The target was a DUF4878 domain-containing protein from Actinomycetes.

Target sequence: MAAAVTGVLVLRDSDPGAEPGAKGARKLVMAYIDALADDDMREACHLLHPKVASSMAQADGGCPGAMRSQTGDRLSGKERSKVGDIDVGAARVEGEGKVARVEVSAGSGGSRKSTVTVERVDGHWRVLED

Starting minibinder sequence: MKKKKLEKVIEKAVTKSNNAVDLVDQVMDVIEEFGIVSKEDIKEIKKEIKKVFAKSKNKELYEKFKLRFNLNSHLYILVKGDDDD

All structures and binding effects described here were computed rather than measured.

The first candidate changed binder arginine 68 to glutamine and was predicted to bind far more strongly than the starting design. In helix 4, the arginine had rested against target Met56 and hydrogen-bonded to Gln70. Glutamine kept both partners and added hydrogen bonds to the backbone and side chain of target Ser55, suggesting that a shorter, neutral amide fitted these polar groups better. The mutation was carried forward.

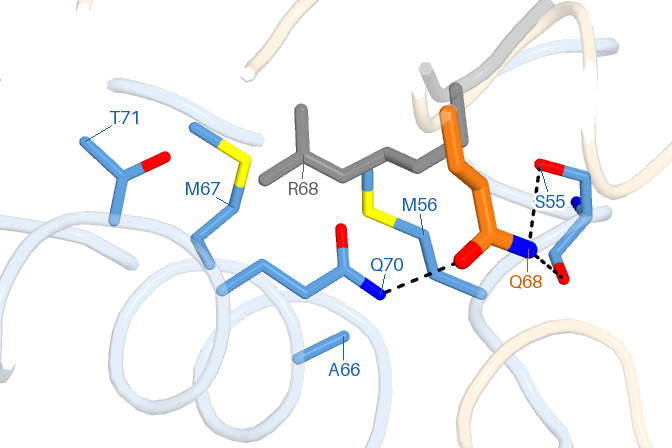
Arginine 68 to glutamine, with the old side chain in gray, the new one in orange, and target residues including Ser55, Met56 and Gln70 in blue. Throughout, dashed lines are the polar contacts of just the one model drawn; some don't hold up in repeat predictions, and the text doesn't count them.

For glutamate 32 to arginine, in binder helix 2, the prediction was weaker binding than the best design so far. The glutamate had formed a salt bridge with target Arg74. Arginine reached that residue's backbone instead, and binder Asp25 and Met28 also lost contacts with it. Placing one positive charge beside another was the likely cost.

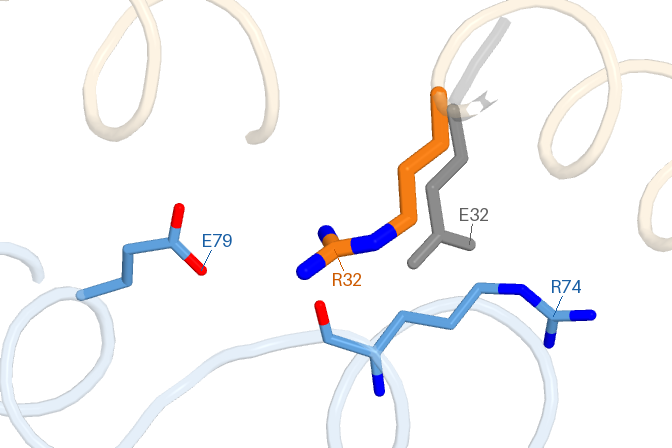
Glutamate 32 to arginine, with target Arg74 and Glu79.

Once binder aspartate 29 was changed to serine, the candidate was expected to grip about as tightly as the best design so far. This helix 2 position traded its salt bridge with target Arg74 for a hydrogen bond, which apparently sufficed while other acidic residues remained nearby. Mutations that merely tied, like those that lost ground, were not kept.

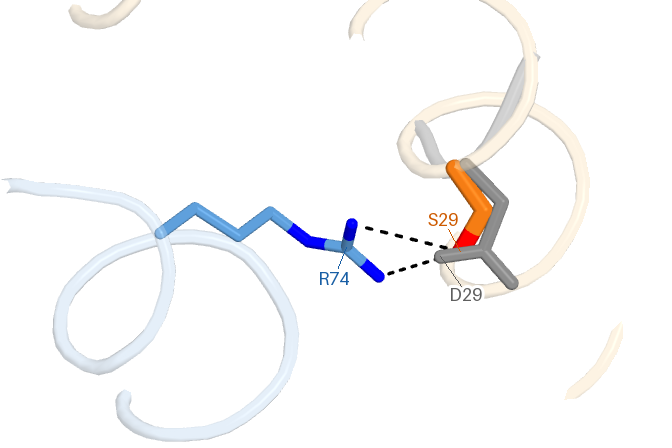
Aspartate 29 to serine, beside target Arg74.

The candidate with valine 21 to threonine was modelled as an equivalent binder. Valine, in helix 2, had touched target Met56 and Ala59, whereas threonine touched Ala59 and Ala66. The two side chains are similar in size and branching, which may explain why the shift mattered little.

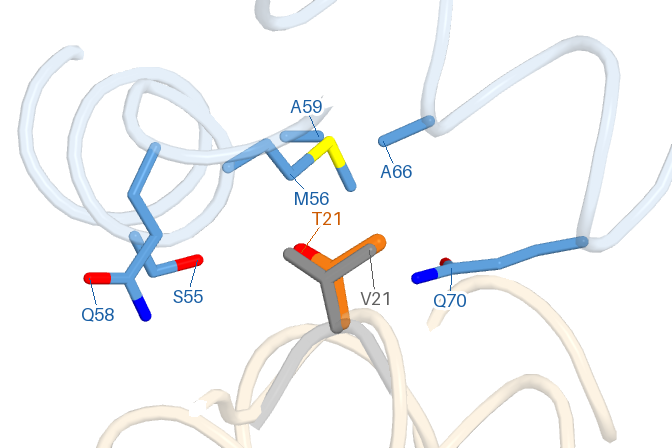
Valine 21 to threonine, near target Met56, Ala59 and Ala66.

Mutating binder glycine 81 to asparagine left predicted binding about level with the best design so far. In the loop after helix 4, glycine's backbone had hydrogen-bonded to target Arg112. Asparagine leaned against that arginine instead, and binder Leu78 lost its own backbone bond to it. These bonds seemed replaceable in this setting.

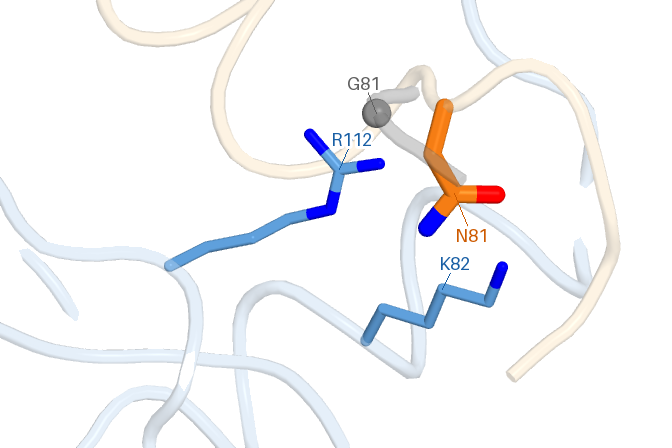
Glycine 81 to asparagine, with target Lys82 and Arg112.

For binder lysine 39 to histidine together with leucine 78 to tyrosine, the computed result was essentially unchanged binding. In helix 3, histidine gave up the lysine's hydrogen bond to the backbone of target Lys113. In helix 4, tyrosine still lay against target Ile86, Ala106 and Arg112, but lost the Lys113 contact and the backbone bond to Arg112. The larger ring appeared to fit, although the two mutations' effects could not be separated.

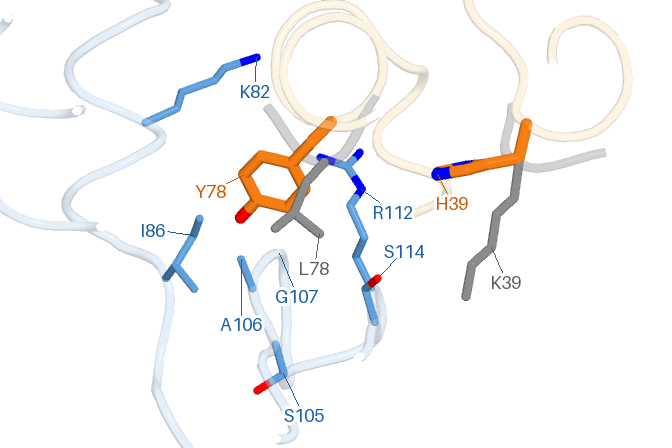
Lysine 39 to histidine and leucine 78 to tyrosine, with target Ile86, Ala106, Arg112 and Ser114.

With methionine 28 changed to leucine, the binder was expected to hold on about as firmly as the best design so far. This helix 2 residue stayed against target Arg74 and now also reached Gln70, while binder Asn72 lost its packing with target Gln70 and its hydrogen bond to Thr71. The gains and losses may have cancelled out.

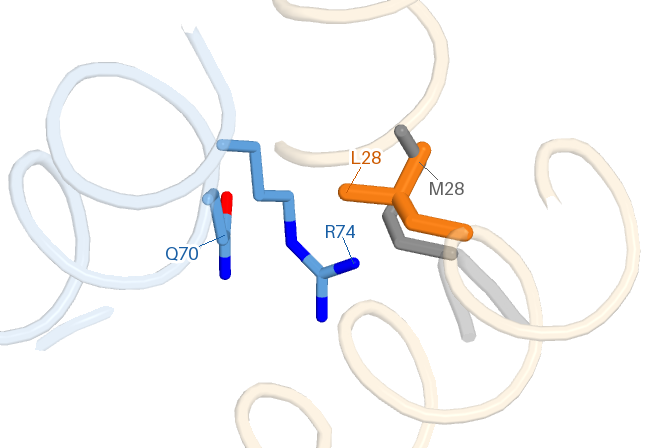
Methionine 28 to leucine, beside target Gln70 and Arg74.

The candidate with binder leucine 75 to arginine was predicted to be a poorer binder. The leucine, in helix 4, had nestled against target Leu36 and Thr71. Arginine kept those contacts and even added a hydrogen bond to the backbone of target Met67, though binder Lys80 lost its bond to the backbone of target Arg74. Putting a charge into a partly hydrophobic site probably cost more than the new bond returned.

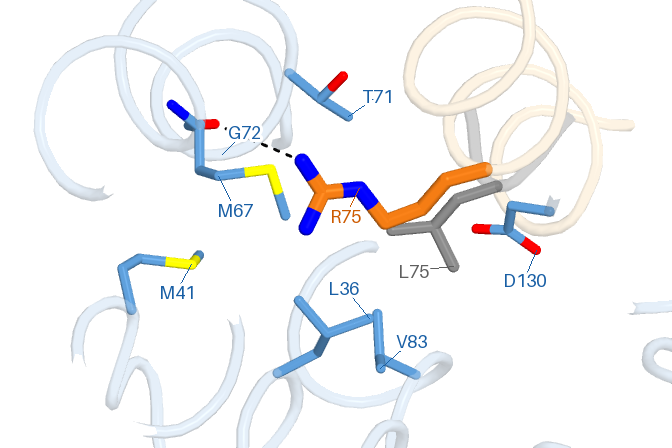
Leucine 75 to arginine, among target Leu36, Met67 and Thr71.

Changing binder glutamate 32 to glutamine gave about the same predicted affinity as the best design so far. The salt bridge to target Arg74 became a hydrogen bond with some packing. Read alongside the arginine candidate, this suggested that the position could spare its negative charge but tolerated a positive one poorly.

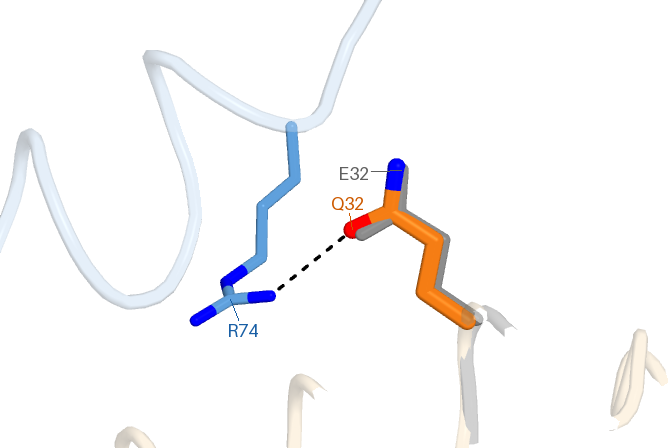
Glutamate 32 to glutamine, beside target Arg74.

For asparagine 19 to serine, in the binder loop before helix 2, the prediction was no real change in binding. Asparagine had only grazed target Gln58, and serine made no lasting contact, so there was probably little to lose at this edge of the interface.

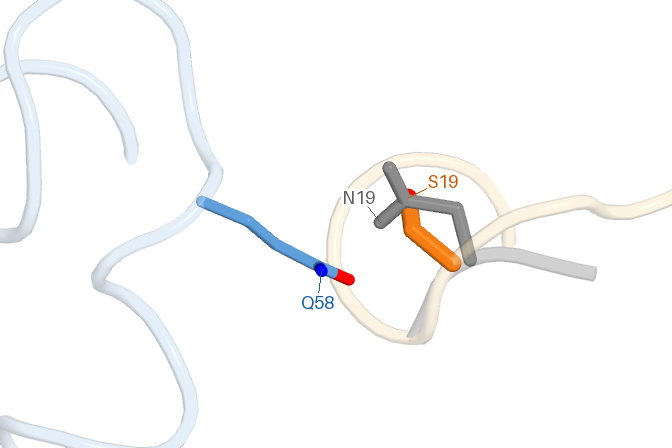
Asparagine 19 to serine, near target Gln58.

Once aspartate 29 was mutated to tryptophan, the binder was expected to grip more loosely than the best design so far. The salt bridge to target Arg74 disappeared, the ring hardly met that residue, and binder Val21 lost touch with target Met56. Since serine had been tolerated here, the likely trouble was bulk or the loss of any polar bond to the arginine.

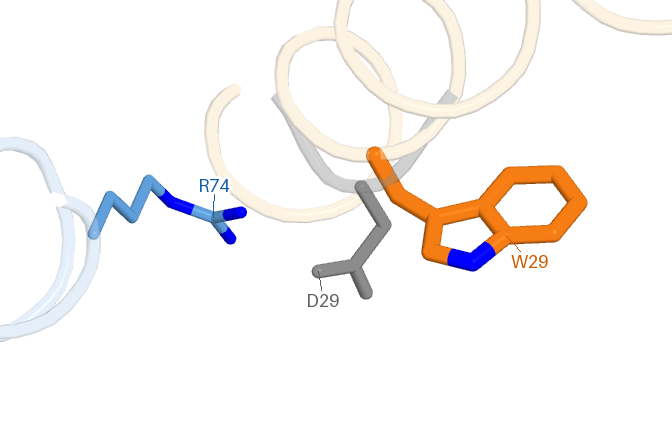
Aspartate 29 to tryptophan, with target Arg74.

The candidate with valine 21 to alanine was modelled as an improved binder. Alanine kept the contact with target Ala59 but no longer reached Met56. In helix 4, binder Leu67 gained contact with target Ser55 and binder Asn72 engaged target Thr71 more fully, although binder Gln68 lost its bond to the Ser55 side chain. A smaller residue may have let the helices settle in a way that valine and threonine did not. Ala21 was carried forward with Gln68.

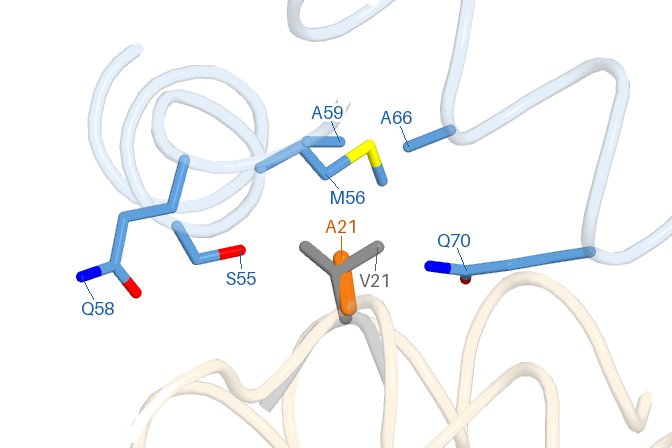
Valine 21 to alanine, near target Ser55, Met56 and Ala59.

Mutating binder leucine 75 to lysine lowered predicted affinity relative to the best design so far. Lysine still touched target Leu36 and Thr71, while binder Leu71 lost contact with target Asp130 and binder Leu78 lost its backbone bond to target Arg112. As with arginine, the likely penalty was drawing a charged group away from water with no salt bridge in return.

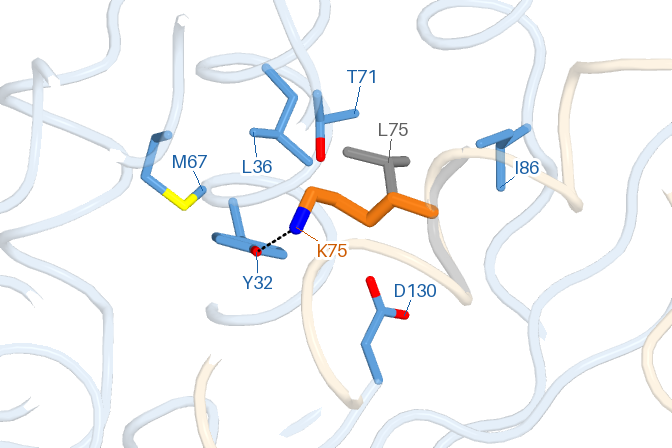
Leucine 75 to lysine, among target Tyr32, Leu36 and Thr71.

For binder leucine 6 to phenylalanine combined with aspartate 25 to serine, computed binding was about unchanged. Position 6, in helix 1, had no persistent contact with the target in either form. In helix 2, serine lost the aspartate's salt bridge to target Arg74 but kept a backbone bond to it and a hydrogen bond to target Ser69. Again, a single salt bridge to this arginine looked dispensable, though the serine was not tried alone.

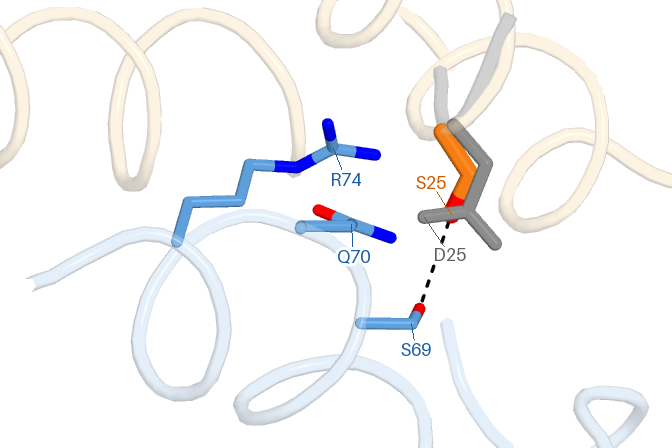
Aspartate 25 to serine, with target Ser69, Gln70 and Arg74.

With glutamine 68 changed to lysine, the binder was expected to hold far more loosely than the best design so far. Glutamine had linked the backbone of target Ser55 with Gln70. The lysine candidate could not be placed reliably on the target, so no new contacts could explain the result. One possibility is that the site needed more versatile hydrogen bonding than lysine's lone amino group could offer.

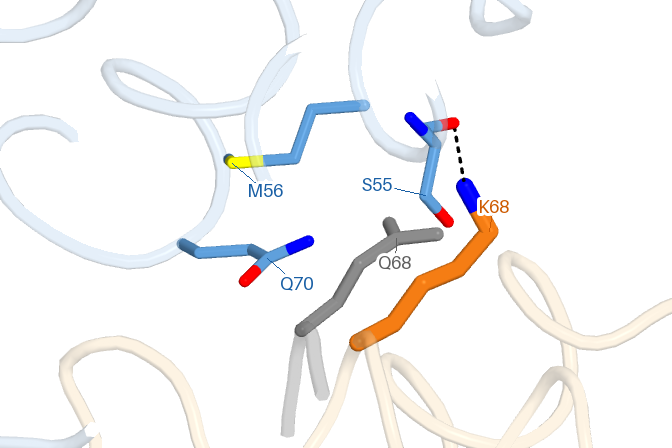
Glutamine 68 to lysine, with target Ser55, Met56 and Gln70.

The candidate with lysine 64 to threonine, in helix 4, was predicted to be a weaker binder. Both side chains touched target Ser55, so the local contact did not explain the difference. Further along the helix, binder Leu67, Asn72 and Tyr76 lost contacts with target Ser55, Thr71 and Arg74, respectively. Threonine suits helices less well than lysine and may have disturbed how this one sat.

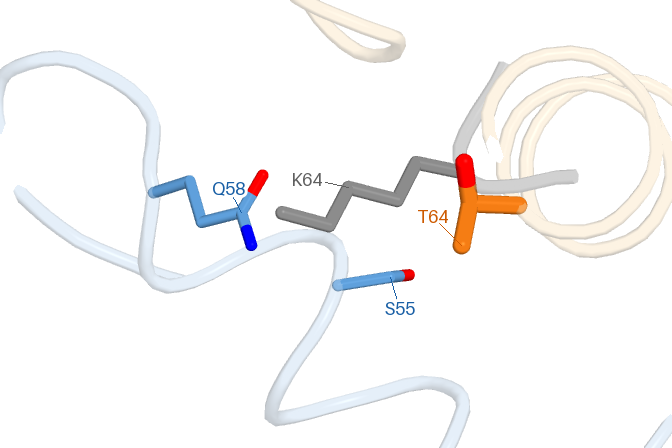
Lysine 64 to threonine, near target Ser55 and Gln58.

Changing binder lysine 39 to arginine left modelled affinity close to that of the best design so far. Its hydrogen bond moved from the backbone of target Lys113 to Ser114, and binder Asp82 lost a salt bridge with target Arg112. Either long, positive side chain seemed able to find a partner on this strand.

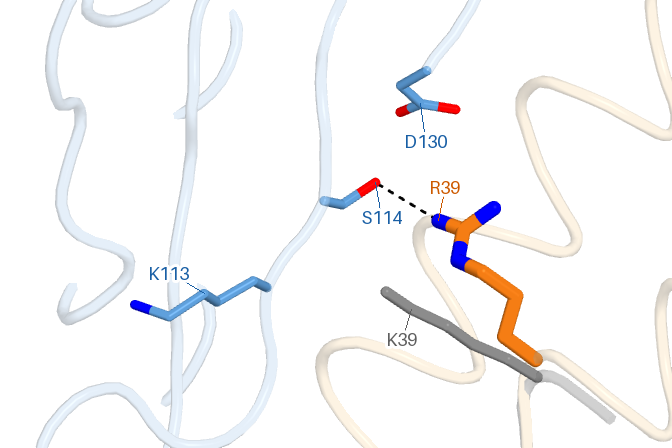
Lysine 39 to arginine, with target Lys113, Ser114 and Asp130.

For binder lysine 39 to alanine together with glutamine 68 to methionine, the prediction was far weaker binding. Alanine lost the bond to target Lys113. Methionine still lay against target Ser55 and Met56 but lacked glutamine's hydrogen bonds to Ser55 and Gln70. Earlier candidates made position 68 the likelier cause, although this pair did not isolate it.

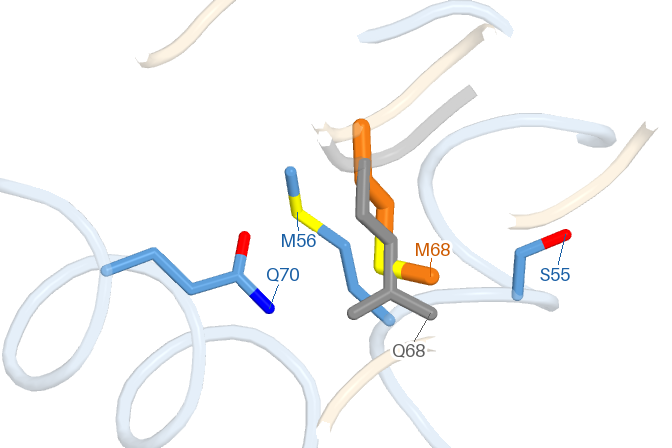
Glutamine 68 to methionine, with target Ser55, Met56 and Gln70.

Once histidine 74 to lysine and leucine 75 to isoleucine were both introduced in helix 4, the binder was expected to grip more tightly than the best design so far. Histidine had hydrogen-bonded to the backbone of target Asp130. Lysine instead formed a salt bridge with target Glu129, bonded to the Thr115 backbone and touched Ser114. Isoleucine kept the hydrophobic contact with target Leu36 but let go of Thr71. The new charge pair was a plausible contributor, but neither mutation was tried alone. Both were kept.

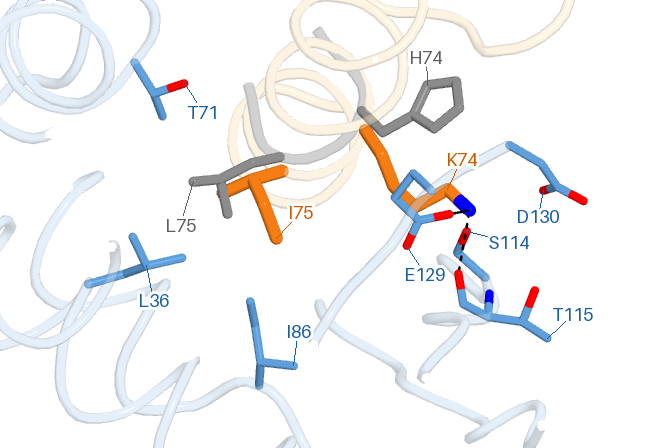
Histidine 74 to lysine and leucine 75 to isoleucine, with target Leu36, Ser114, Thr115 and Glu129.

The best design overall carried Ala21, Gln68, Lys74 and Ile75. It was predicted to bind far better than the starting design, and its interface was modelled with confidence.

Final sequence: MKKKKLEKVIEKAVTKSNNAADLVDQVMDVIEEFGIVSKEDIKEIKKEIKKVFAKSKNKELYEKFKLQFNLNSKIYILVKGDDDD

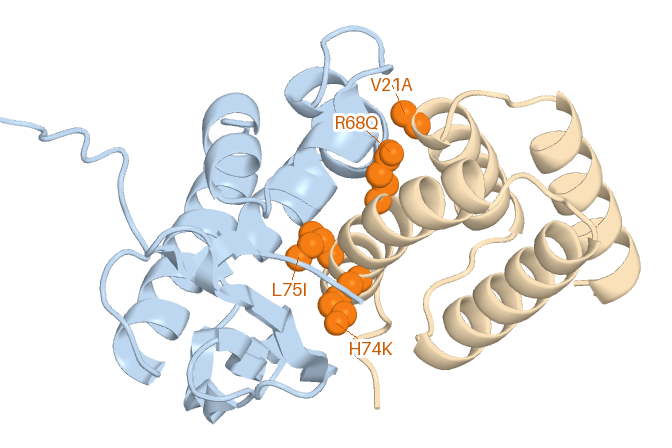
The whole final complex, with the target in pale blue, the binder in pale orange, and side chains that differ from the start as orange spheres.

Taken together, the predictions favored an interface carried by binder helix 4 and supported by helix 2. The clearest preference was for glutamine at position 68, hydrogen-bonding to target Ser55 and Gln70. Hydrophobic residues at binder positions 71, 75 and 78 covered target Tyr32, Leu48, Leu36 and Ile86, and lysine at 74, facing target Glu129, did well when paired with isoleucine at 75. On helix 2, the predictions favored a small residue at 21 and acidic or neutral polar residues at 25, 29 and 32 around target Arg74. They argued against lysine at binder position 68, and probably methionine too, as well as a positive charge at 32 or 75, tryptophan at 29 and threonine at 64.